A helical arginine is the most distinctive residue of this site: a full positive charge among aromatic rings and greasy side chains. The target is a glutathione transferase from Aculeata, and the sequence shown may be only one domain of it. The binder is a minibinder of 63 residues. Everything here, structures and outcomes alike, is computed; nothing has been measured.

Target: MPLNIHDIRHKIAAFHYEEDEKVKTAKRKAAEETLPFILERLDQQVKENDGYFYDGTLSWADLTFVALLDYLNFMYKSDLIENYENLKLLEKKVLLLPKIKNWIERRPVSEF

Starting binder: SLKPLLRFLRLYIAIGEEMIDEEYKNGKITKEEAEKEKRQNKEYLLKYFSGDLKNEEKKEKKQ

Here is the predicted structure of the unmutated complex.
Amino acid sequence: MPLNIHDIRHKIAAFHYEEDEKVKTAKRKAAEETLPFILERLDQQVKENDGYFYDGTLSWADLTFVALLDYLNFMYKSDLIENYENLKLLEKKVLLLPKIKNWIERRPVSEF
Amino acid sequence: SLKPLLRFLRLYIAIGEEMIDEEYKNGKITKEEAEKEKRQNKEYLLKYFSGDLKNEEKKEKKQ
Repeated sequence: MPLNIHDIRHKIAAFHYEEDEKVKTAKRKAAEETLPFILERLDQQVKENDGYFYDGTLSWADLTFVALLDYLNFMYKSDLIENYENLKLLEKKVLLLPKIKNWIERRPVSEF
Repeated sequence: SLKPLLRFLRLYIAIGEEMIDEEYKNGKITKEEAEKEKRQNKEYLLKYFSGDLKNEEKKEKKQ
């Protein structure tokens, strides 16, 4: 089953990049009303699949989610998944993988 | 600020490279194919997020 994570991205980006404060506030409120339903479903999916999105094992879906979550938290300006225990545990597992941790800690001097 | 967006893109690119390297190690693709896929994936992601990059740059410069 495809993850609806880009729907989450769209909702958050819509207010993050909105320059009119009145419209921005309205867009944030709309996002805050709909995001919990999506996040609760994703959290339950991880719980039901033994700590991963699919098949009880680490997959592309888990890695992609955690990568995109970093950007989502930046735009949201707080921890999007603060109240979703299973998503928090998944994030921690992925970020602590030796290869991922090493990649994050390397600082390419002149790369984008 | 561009730094958080760039950090995210580096992580996402790194994950893609790790998965492509695994395909090479498992004999599913050649080393040349793996290198090509890494370049194409990086180019795709930068294009896909180009709007976000422009918006974030504009937001950073504005104030």

That arginine is the target's Arg9. In the starting model, the binder's second helix meets it with Asp52, which forms a salt bridge, and with Tyr48 and Phe49. The same helix reaches the target's His6, Tyr17 and Glu19. The binder's first helix lies against the target's Leu63, Ala67, Leu68 and Tyr71, with target Asp70 close by. Each variant below starts from the running best, the highest-scoring design so far.

Variant 1: Y48E, F49Y

The substitutions Y48E and F49Y fall side by side on the binder's second helix, and together they score far above the start on predicted binding. This pair becomes the running best. Tyr48 lies against the target's His6 and Arg9 and hydrogen-bonds to Arg9; Glu48 keeps His6 and forms a salt bridge with Arg9. Phe49 touches Arg9 through packing alone, while Tyr49 adds a hydrogen bond. A likely reason is that both new side chains offer Arg9 a polar or charged partner, though the two effects cannot be separated.

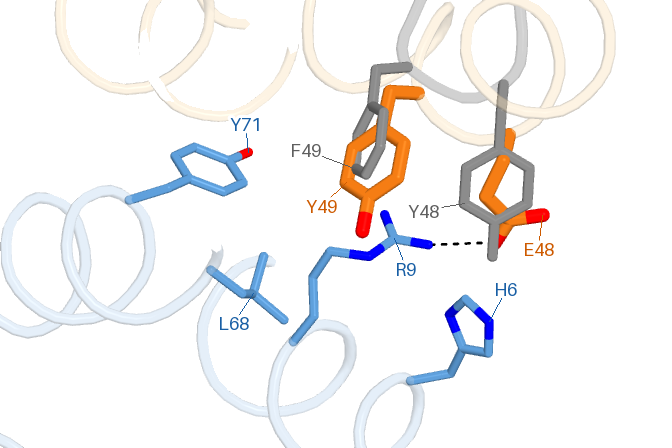
Y48E and F49Y beside the target's His6, Arg9, Leu68 and Tyr71, with the old side chains in gray, the new ones in orange and the target's residues in blue. Throughout, dashed lines are the polar contacts of just the one model drawn; the text follows the consensus of the predictions, so the two can differ.

Variant 2: P4A, I15L

P4A and I15L both change the binder's first helix. Computed binding goes down by a large margin, and the running best stays in place. Before the change, Pro4 rests on the target's Phe74, and Ile15 fits among Leu63, Ile100 and Trp103. Afterwards the model offers no placement reliable enough to read, so the contacts cannot explain the drop. Alanine has less nonpolar surface to set against Phe74, which may matter, but the pair does not show which substitution is responsible.

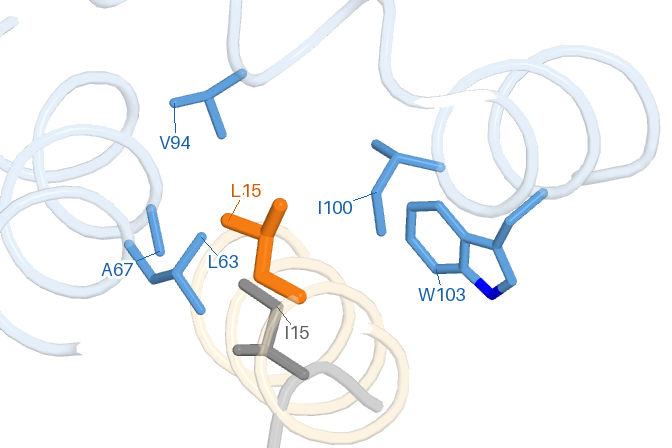
I15L near the target's Leu63, Ala67, Val94, Ile100 and Trp103.

Variant 3: Y12H, I15L, M19L

Three first-helix substitutions, Y12H, I15L and M19L, are expected to help: the variant scores above the running best and replaces it. His12 keeps Tyr12's contacts with the target's Trp60 and Thr64, reaches Ala67, and gains a hydrogen bond to Thr64. Leu15 gives up Trp103 but touches Ala67 and Val94 while holding Leu63 and Ile100. Leu19 extends Met19's contact with Trp60 to Ser59 and Leu63. The gain plausibly comes from fuller nonpolar contact plus one new polar link, shared among three changes. I15L also appears in the previous, failed pair, which casts some suspicion on P4A there.

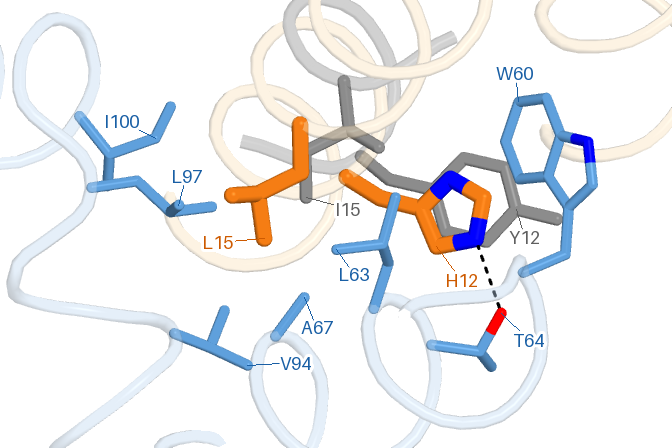
I15L and Y12H among the target's Trp60, Leu63, Thr64, Ala67, Val94, Leu97 and Ile100.

Variant 4: F8W, H12L, K62H

F8W and H12L alter the first helix, and K62H lies near the end of the second. This variant scores far below the running best, which is kept. In the running best, Phe8 covers the target's Ala67 and Leu68, His12 hydrogen-bonds to Thr64, and Lys62 pairs with the negative charge of Glu19. The new side chains have no trustworthy modelled position. Leucine cannot replace histidine's hydrogen bond, so H12L may contribute, but the larger ring at position 8 and the changed residue at 62 are equally open to blame.

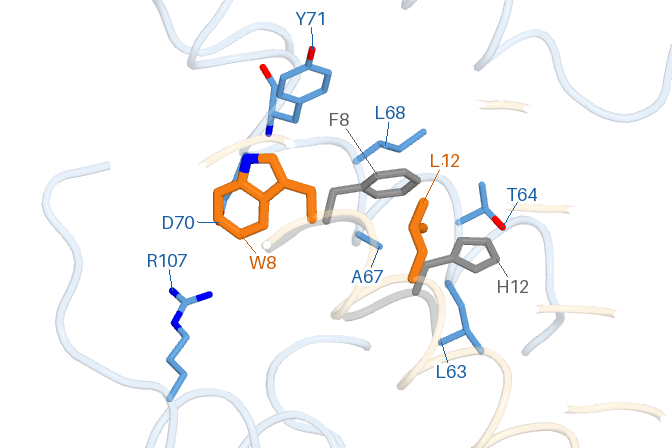
H12L and F8W near the target's Leu63, Thr64, Ala67, Leu68, Asp70, Tyr71 and Arg107.

Variant 5: F8Y, L19M, E48N

With F8Y, L19M and E48N, computed binding goes down steeply, and the running best is unchanged. Two of the three positions look undisturbed: Tyr8 still covers the target's Ala67 and Leu68, and Met19 still meets Ser59, Trp60 and Leu63. Position 48 is different. Glu48 touches His6 and forms a salt bridge with Arg9, whereas Asn48 only grazes Arg9. Loss of the negative charge facing Arg9 is the clearest candidate, although the other two substitutions are not cleared.

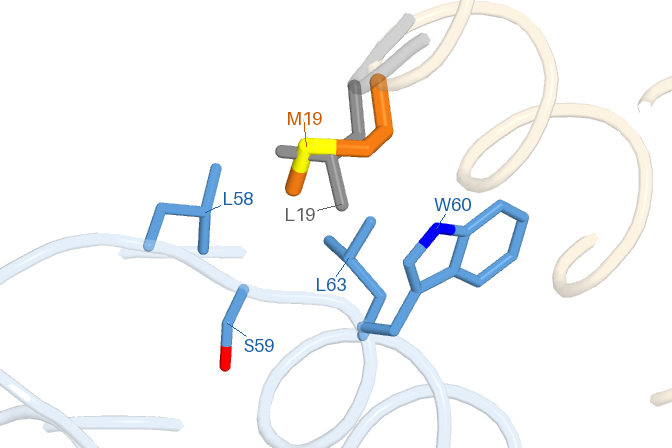
L19M beside the target's Leu58, Ser59, Trp60 and Leu63.

Variant 6: F8Y, D52Y

F8Y returns, now joined by D52Y on the second helix, and the pair is expected to hurt badly. The running best carries on. Its Asp52 does two jobs, forming a salt bridge with the target's Arg9 and a hydrogen bond to Tyr71. Tyrosine carries no negative charge with which to repeat the first. That is a reasonable suspicion rather than a finding, since neither new side chain is placed with confidence and F8Y is present as well.

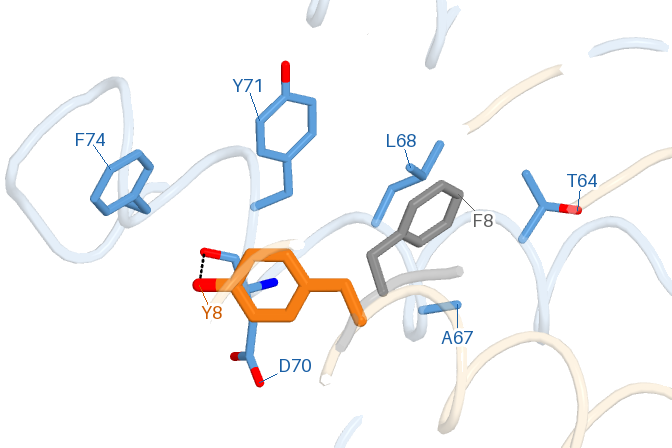
F8Y near the target's Thr64, Ala67, Leu68, Asp70, Tyr71 and Phe74.

Variant 7: E48D, K62P

E48D keeps the acid but shortens it, while K62P removes a charged side chain farther along the same helix. The variant scores below the running best, so neither change is retained. Glu48 reaches the target's His6 and pairs with Arg9; Asp48 makes only marginal contact with Arg9. Lys62 forms a salt bridge with Glu19, and Pro62 has no lasting contact with the target. Both substitutions therefore weaken a charge pairing, the first probably through reach and the second through loss of charge. Their shares remain unknown.

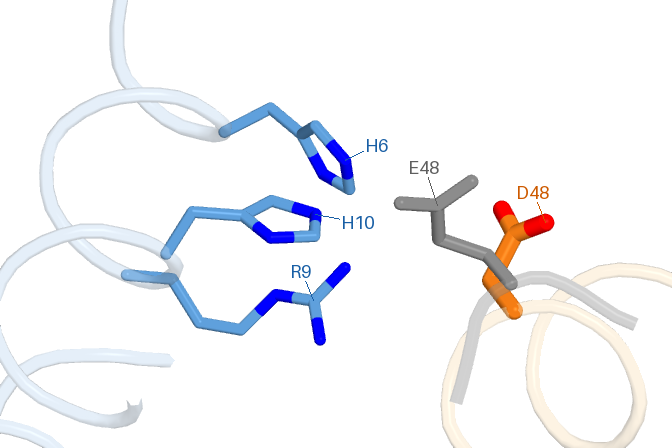
E48D beside the target's His6, Arg9 and His10.

Variant 8: L15M, D21A, N55I

L15M and D21A are on the first helix and N55I is on the second. Computed binding goes down, and the running best holds. Met15 keeps the target's Leu63, Ala67 and Ile100 but loses Val94. Asp21 has only a faint contact with Lys99, and Ala21 has none. Ile55 still rests on Tyr17, as Asn55 does. Nearby, however, Asp52 no longer packs against Tyr71, and Glu56 loses its hydrogen bond to His16 and its contact with Phe74. The lost contacts fit the lower score, but they do not reveal which substitution causes them.

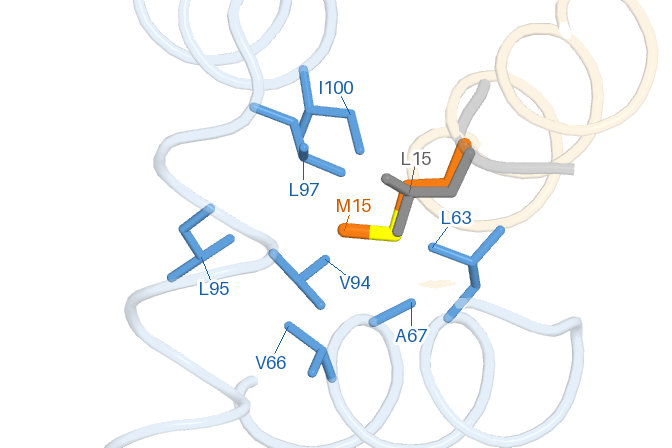
L15M among the target's Leu63, Val66, Ala67, Val94, Leu95, Leu97 and Ile100.

Variant 9: R10F, L15Y, N55E

R10F, L15Y and N55E together score far below the running best, which stays as it is. Arg10 packs against the target's Trp103 with the like charge of Arg107 nearby; Phe10 escapes that charge but finds no stable contact. Tyr15 gains Leu58 and Leu97 but gives up Ala67 and Val94. Glu55 keeps the contact with Tyr17. One possible cost is tyrosine's polar hydroxyl among mostly nonpolar neighbors, though the variant does not test this separately.

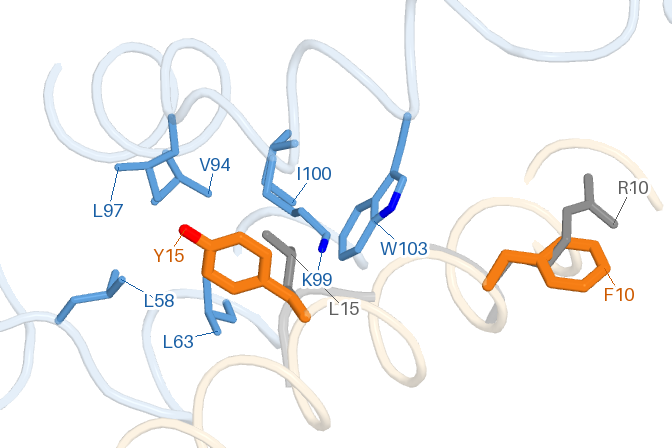
L15Y and R10F near the target's Leu58, Leu63, Val94, Leu97, Lys99, Ile100 and Trp103.

Variant 10: G16W, E22M, E60D

G16W puts a large aromatic side chain where the first helix has none; E22M and E60D change residues that have no steady contact with the target. The set is expected to help, scoring above the running best and taking its place. Gly16 is only marginally close to the target's Trp60 and Leu63, whereas Trp16 lies against Trp60. Around it, Asn41 exchanges packing on Trp60 for a hydrogen bond, and Tyr44 gains contact there, while Leu19 and Ile20 lose theirs. Aromatic surface against Trp60 is a sensible explanation, though G16W is never tried alone.

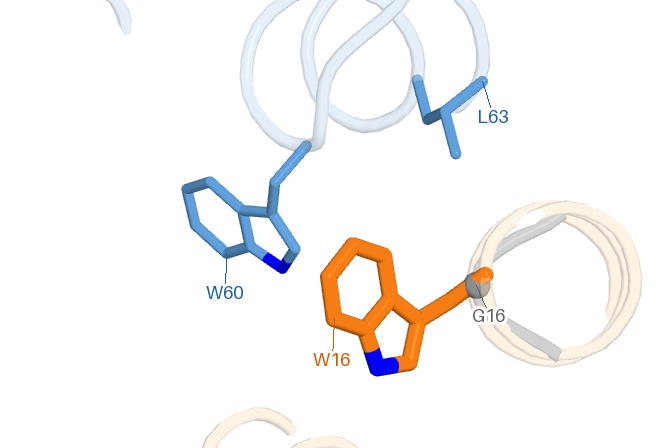
G16W beside the target's Trp60 and Leu63.

Variant 11: R10L, L19I, E48K

R10L, L19I and E48K bring a large predicted loss, and the running best remains. Leu10 still packs against the target's Trp103. Ile19 trades Leu19's contacts with Ser59 and Leu63 for Leu58. At position 48 the charge reverses: Glu48 pairs with Arg9, but Lys48 sets a second positive charge near it. Repulsion there is the simplest inference, with the altered contacts at position 19 as a possible accomplice.

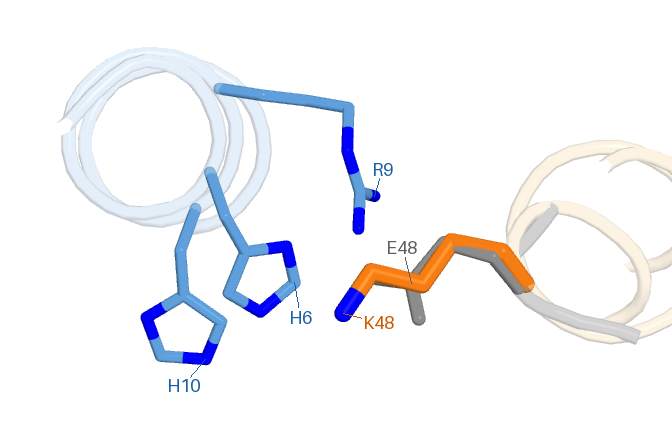
E48K beside the target's His6, Arg9 and His10.

Variant 12: L5K, L15F, D52K

With L5K, L15F and D52K in place, computed binding falls far below that of the running best, which is retained. Leu5 rests on the target's Tyr71, Leu15 sits among Leu63, Ala67, Val94 and Ile100, and Asp52 pairs with Arg9 while hydrogen-bonding to Tyr71. None of the replacements has a dependable modelled position. Still, D52K swaps an acid for a base near Arg9, a plausible source of trouble. The other two substitutions may add to it.

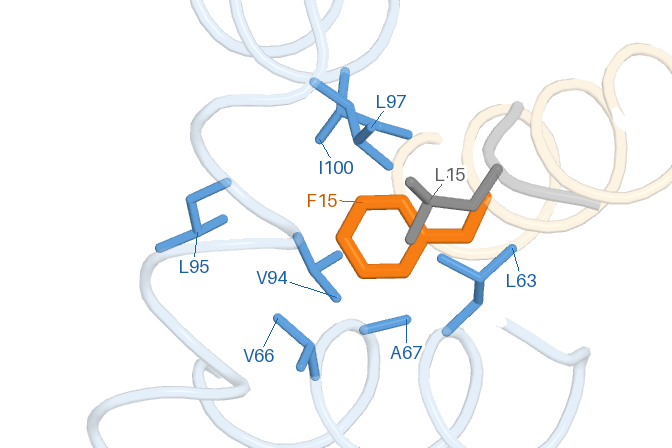
L15F near the target's Leu63, Val66, Ala67, Val94, Leu95, Leu97 and Ile100.

Variant 13: L11K, N55R

L11K and N55R each introduce a positive charge, one on each helix. The variant scores above the running best and becomes the new one. Leu11 packs on the target's Ala67 and Trp103; Lys11 keeps Ala67, meets Leu95 and forms a salt bridge with Asp70. Arg55 continues to rest on Tyr17, as Asn55 does. There are costs: Arg7 loses its own salt bridge with Asp70, Leu15 loses Ile100, and Glu18 loses Lys99. The new charge pairing at Asp70 probably helps, but the share due to N55R is unresolved.

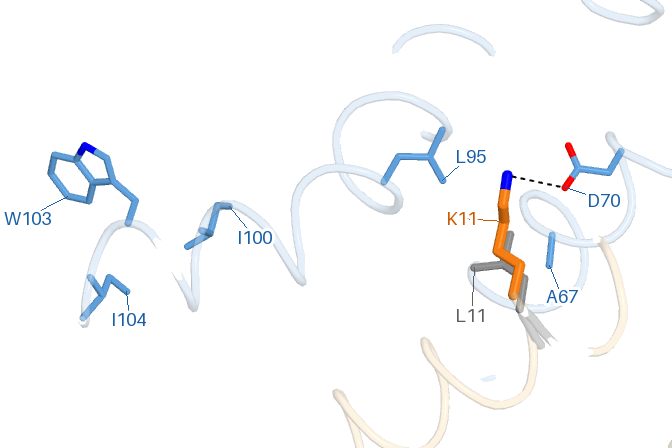
L11K near the target's Ala67, Asp70, Leu95, Ile100, Trp103 and Ile104.

Variant 14: L5A, R55K

L5A trims a nonpolar side chain on the first helix, and R55K exchanges one positive residue for another on the second. Together they are expected to hurt severely, so the running best is kept. Ala5 still touches the target's Tyr71, and Lys55 still touches Tyr17. Elsewhere, Lys11 loses Leu95 and Arg7 loses its packing on Asp70, while Leu2, Pro4 and Trp16 pick up new contacts. Alanine's smaller nonpolar surface may be part of the answer, but these mixed contacts do not account for so large a drop.

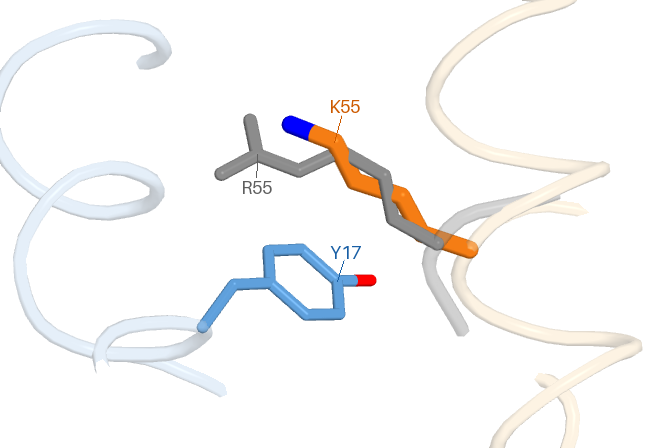
R55K beside the target's Tyr17.

Variant 15: P4V, W16I, N41H

P4V, W16I and N41H produce a variant that scores far below the running best, which goes forward unchanged. Val4 keeps the contact with the target's Phe74. Ile16 still meets Trp60 and adds Leu63, but it has no aromatic ring. His41 packs on Trp60, where Asn41 hydrogen-bonds to it. The loss of aromatic surface and of that hydrogen bond could both weaken the grip on Trp60; which matters more is unclear.

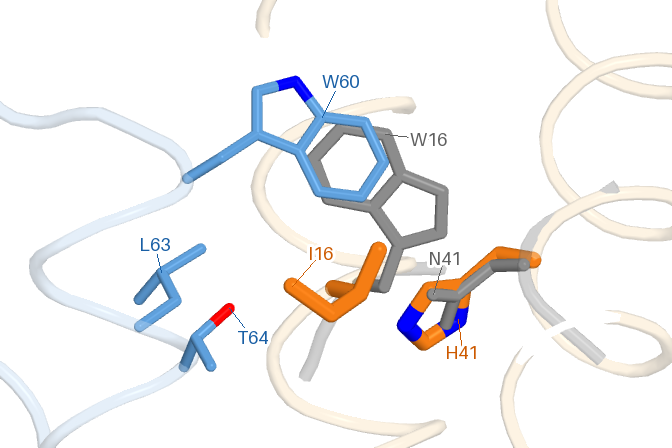
W16I and N41H near the target's Trp60, Leu63 and Thr64.

Variant 16: E48R, Y49F, K62M

All three substitutions, E48R, Y49F and K62M, are on the second helix, and computed binding goes down sharply. The running best survives. Arg48 still lies on the target's His6 but brings its positive charge close to Arg9, where Glu48 forms a salt bridge. Phe49 keeps Arg9 and Leu68 and adds His6. Met62 has no lasting contact, so Lys62's salt bridge with Glu19 disappears. Unfavorable or missing charge pairing is the likely theme, even though Arg7 regains a salt bridge with Asp70.

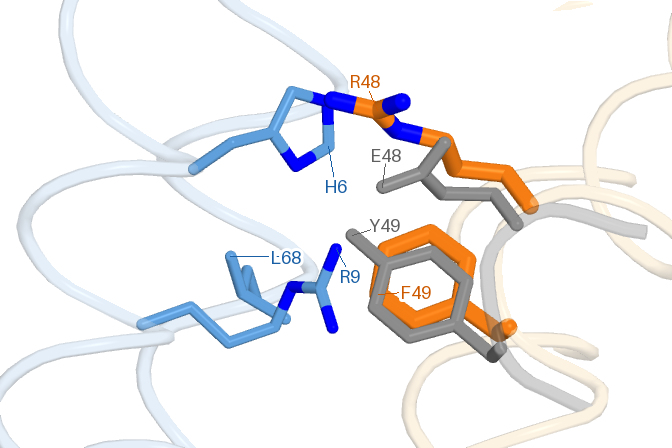
Y49F and E48R beside the target's His6, Arg9 and Leu68.

Variant 17: L15I, E56Q, K59A

L15I changes the first helix, while E56Q and K59A change the second. The result scores far below the running best, which therefore stands. Ile15 keeps the target's Leu63 and gains Ile100, but loses Val94 and Leu97. Gln56 retains Tyr17 and Phe74 yet drops the hydrogen bond to His16. Ala59 still touches Tyr17 but no longer His16; it also removes a positive charge near Lys24, which evidently does not rescue the variant. Thinner contact around His16 is one plausible cause among several.

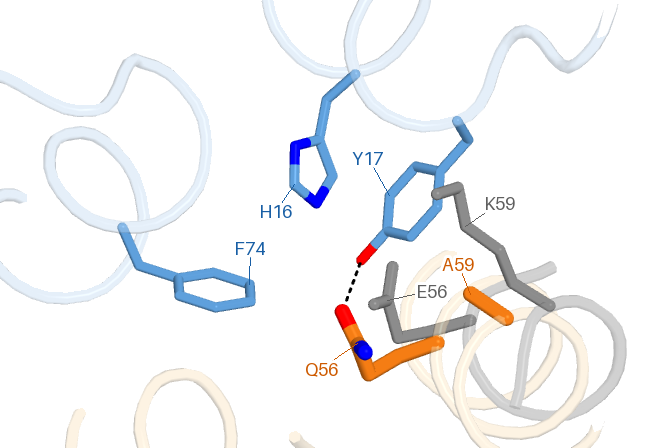
E56Q and K59A beside the target's His16, Tyr17 and Phe74.

The overall best

The best design is the one formed by L11K and N55R on top of the earlier accepted substitutions. Its predicted binding ranks far above that of the start, and its modelled interface is confident.

Final binder: SLKPLLRFLRKHIALWEELIDMEYKNGKITKEEAEKEKRQNKEYLLKEYSGDLKREEKKDKKQ

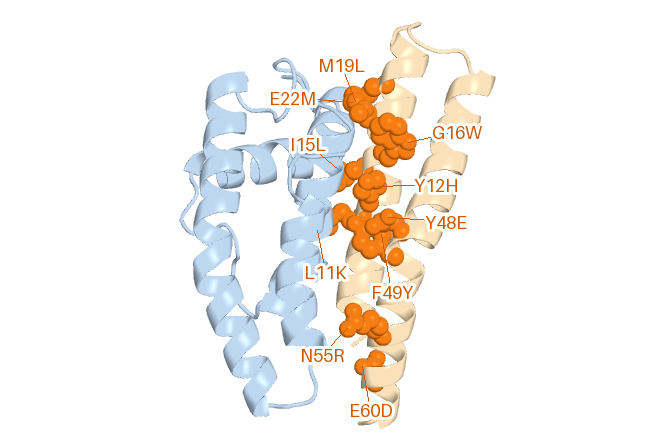
The whole final complex, with the target in pale blue, the binder in pale orange and the side chains that differ from the start as orange spheres.

What this target wants from a binder

The predictions favor acids facing the target's Arg9. Binder position 48 suits glutamate: asparagine, aspartate, lysine and arginine all appear in lower-scoring variants, and in each the salt bridge is gone. Aspartate's failure suggests that reach counts as well as charge. Position 52 favors aspartate, while tyrosine and lysine there accompany large losses. Tyr49 belongs to the same patch, but its own share is less certain.

Along the first helix, the predictions favor nonpolar side chains of the right shape: leucine at 5, 15 and 19, and phenylalanine at 8. Position 15 is the best sampled; methionine, tyrosine, phenylalanine and isoleucine all come with lower scores, always in company. Proline at 4, beside the target's Phe74, also looks worth keeping. Histidine at 12 offers Thr64 a hydrogen bond, tryptophan at 16 gives Trp60 an aromatic partner, and lysine at 11 answers the negative charge of Asp70.

On the second helix, Lys62 pairs with Glu19, and every replacement tried there falls in a weaker variant. Arg55, Glu56 and Lys59 gather around Tyr17 and His16, with less evidence for each alone.

What the predictions advise against is positive charge near Arg9, an acid too short to reach it, and trimmed or reshaped nonpolar side chains on the first helix. Keeping a contact is no guarantee either: several variants preserve most of theirs and still score far lower. Because nearly all these substitutions arrive in groups, single changes would be the natural next test.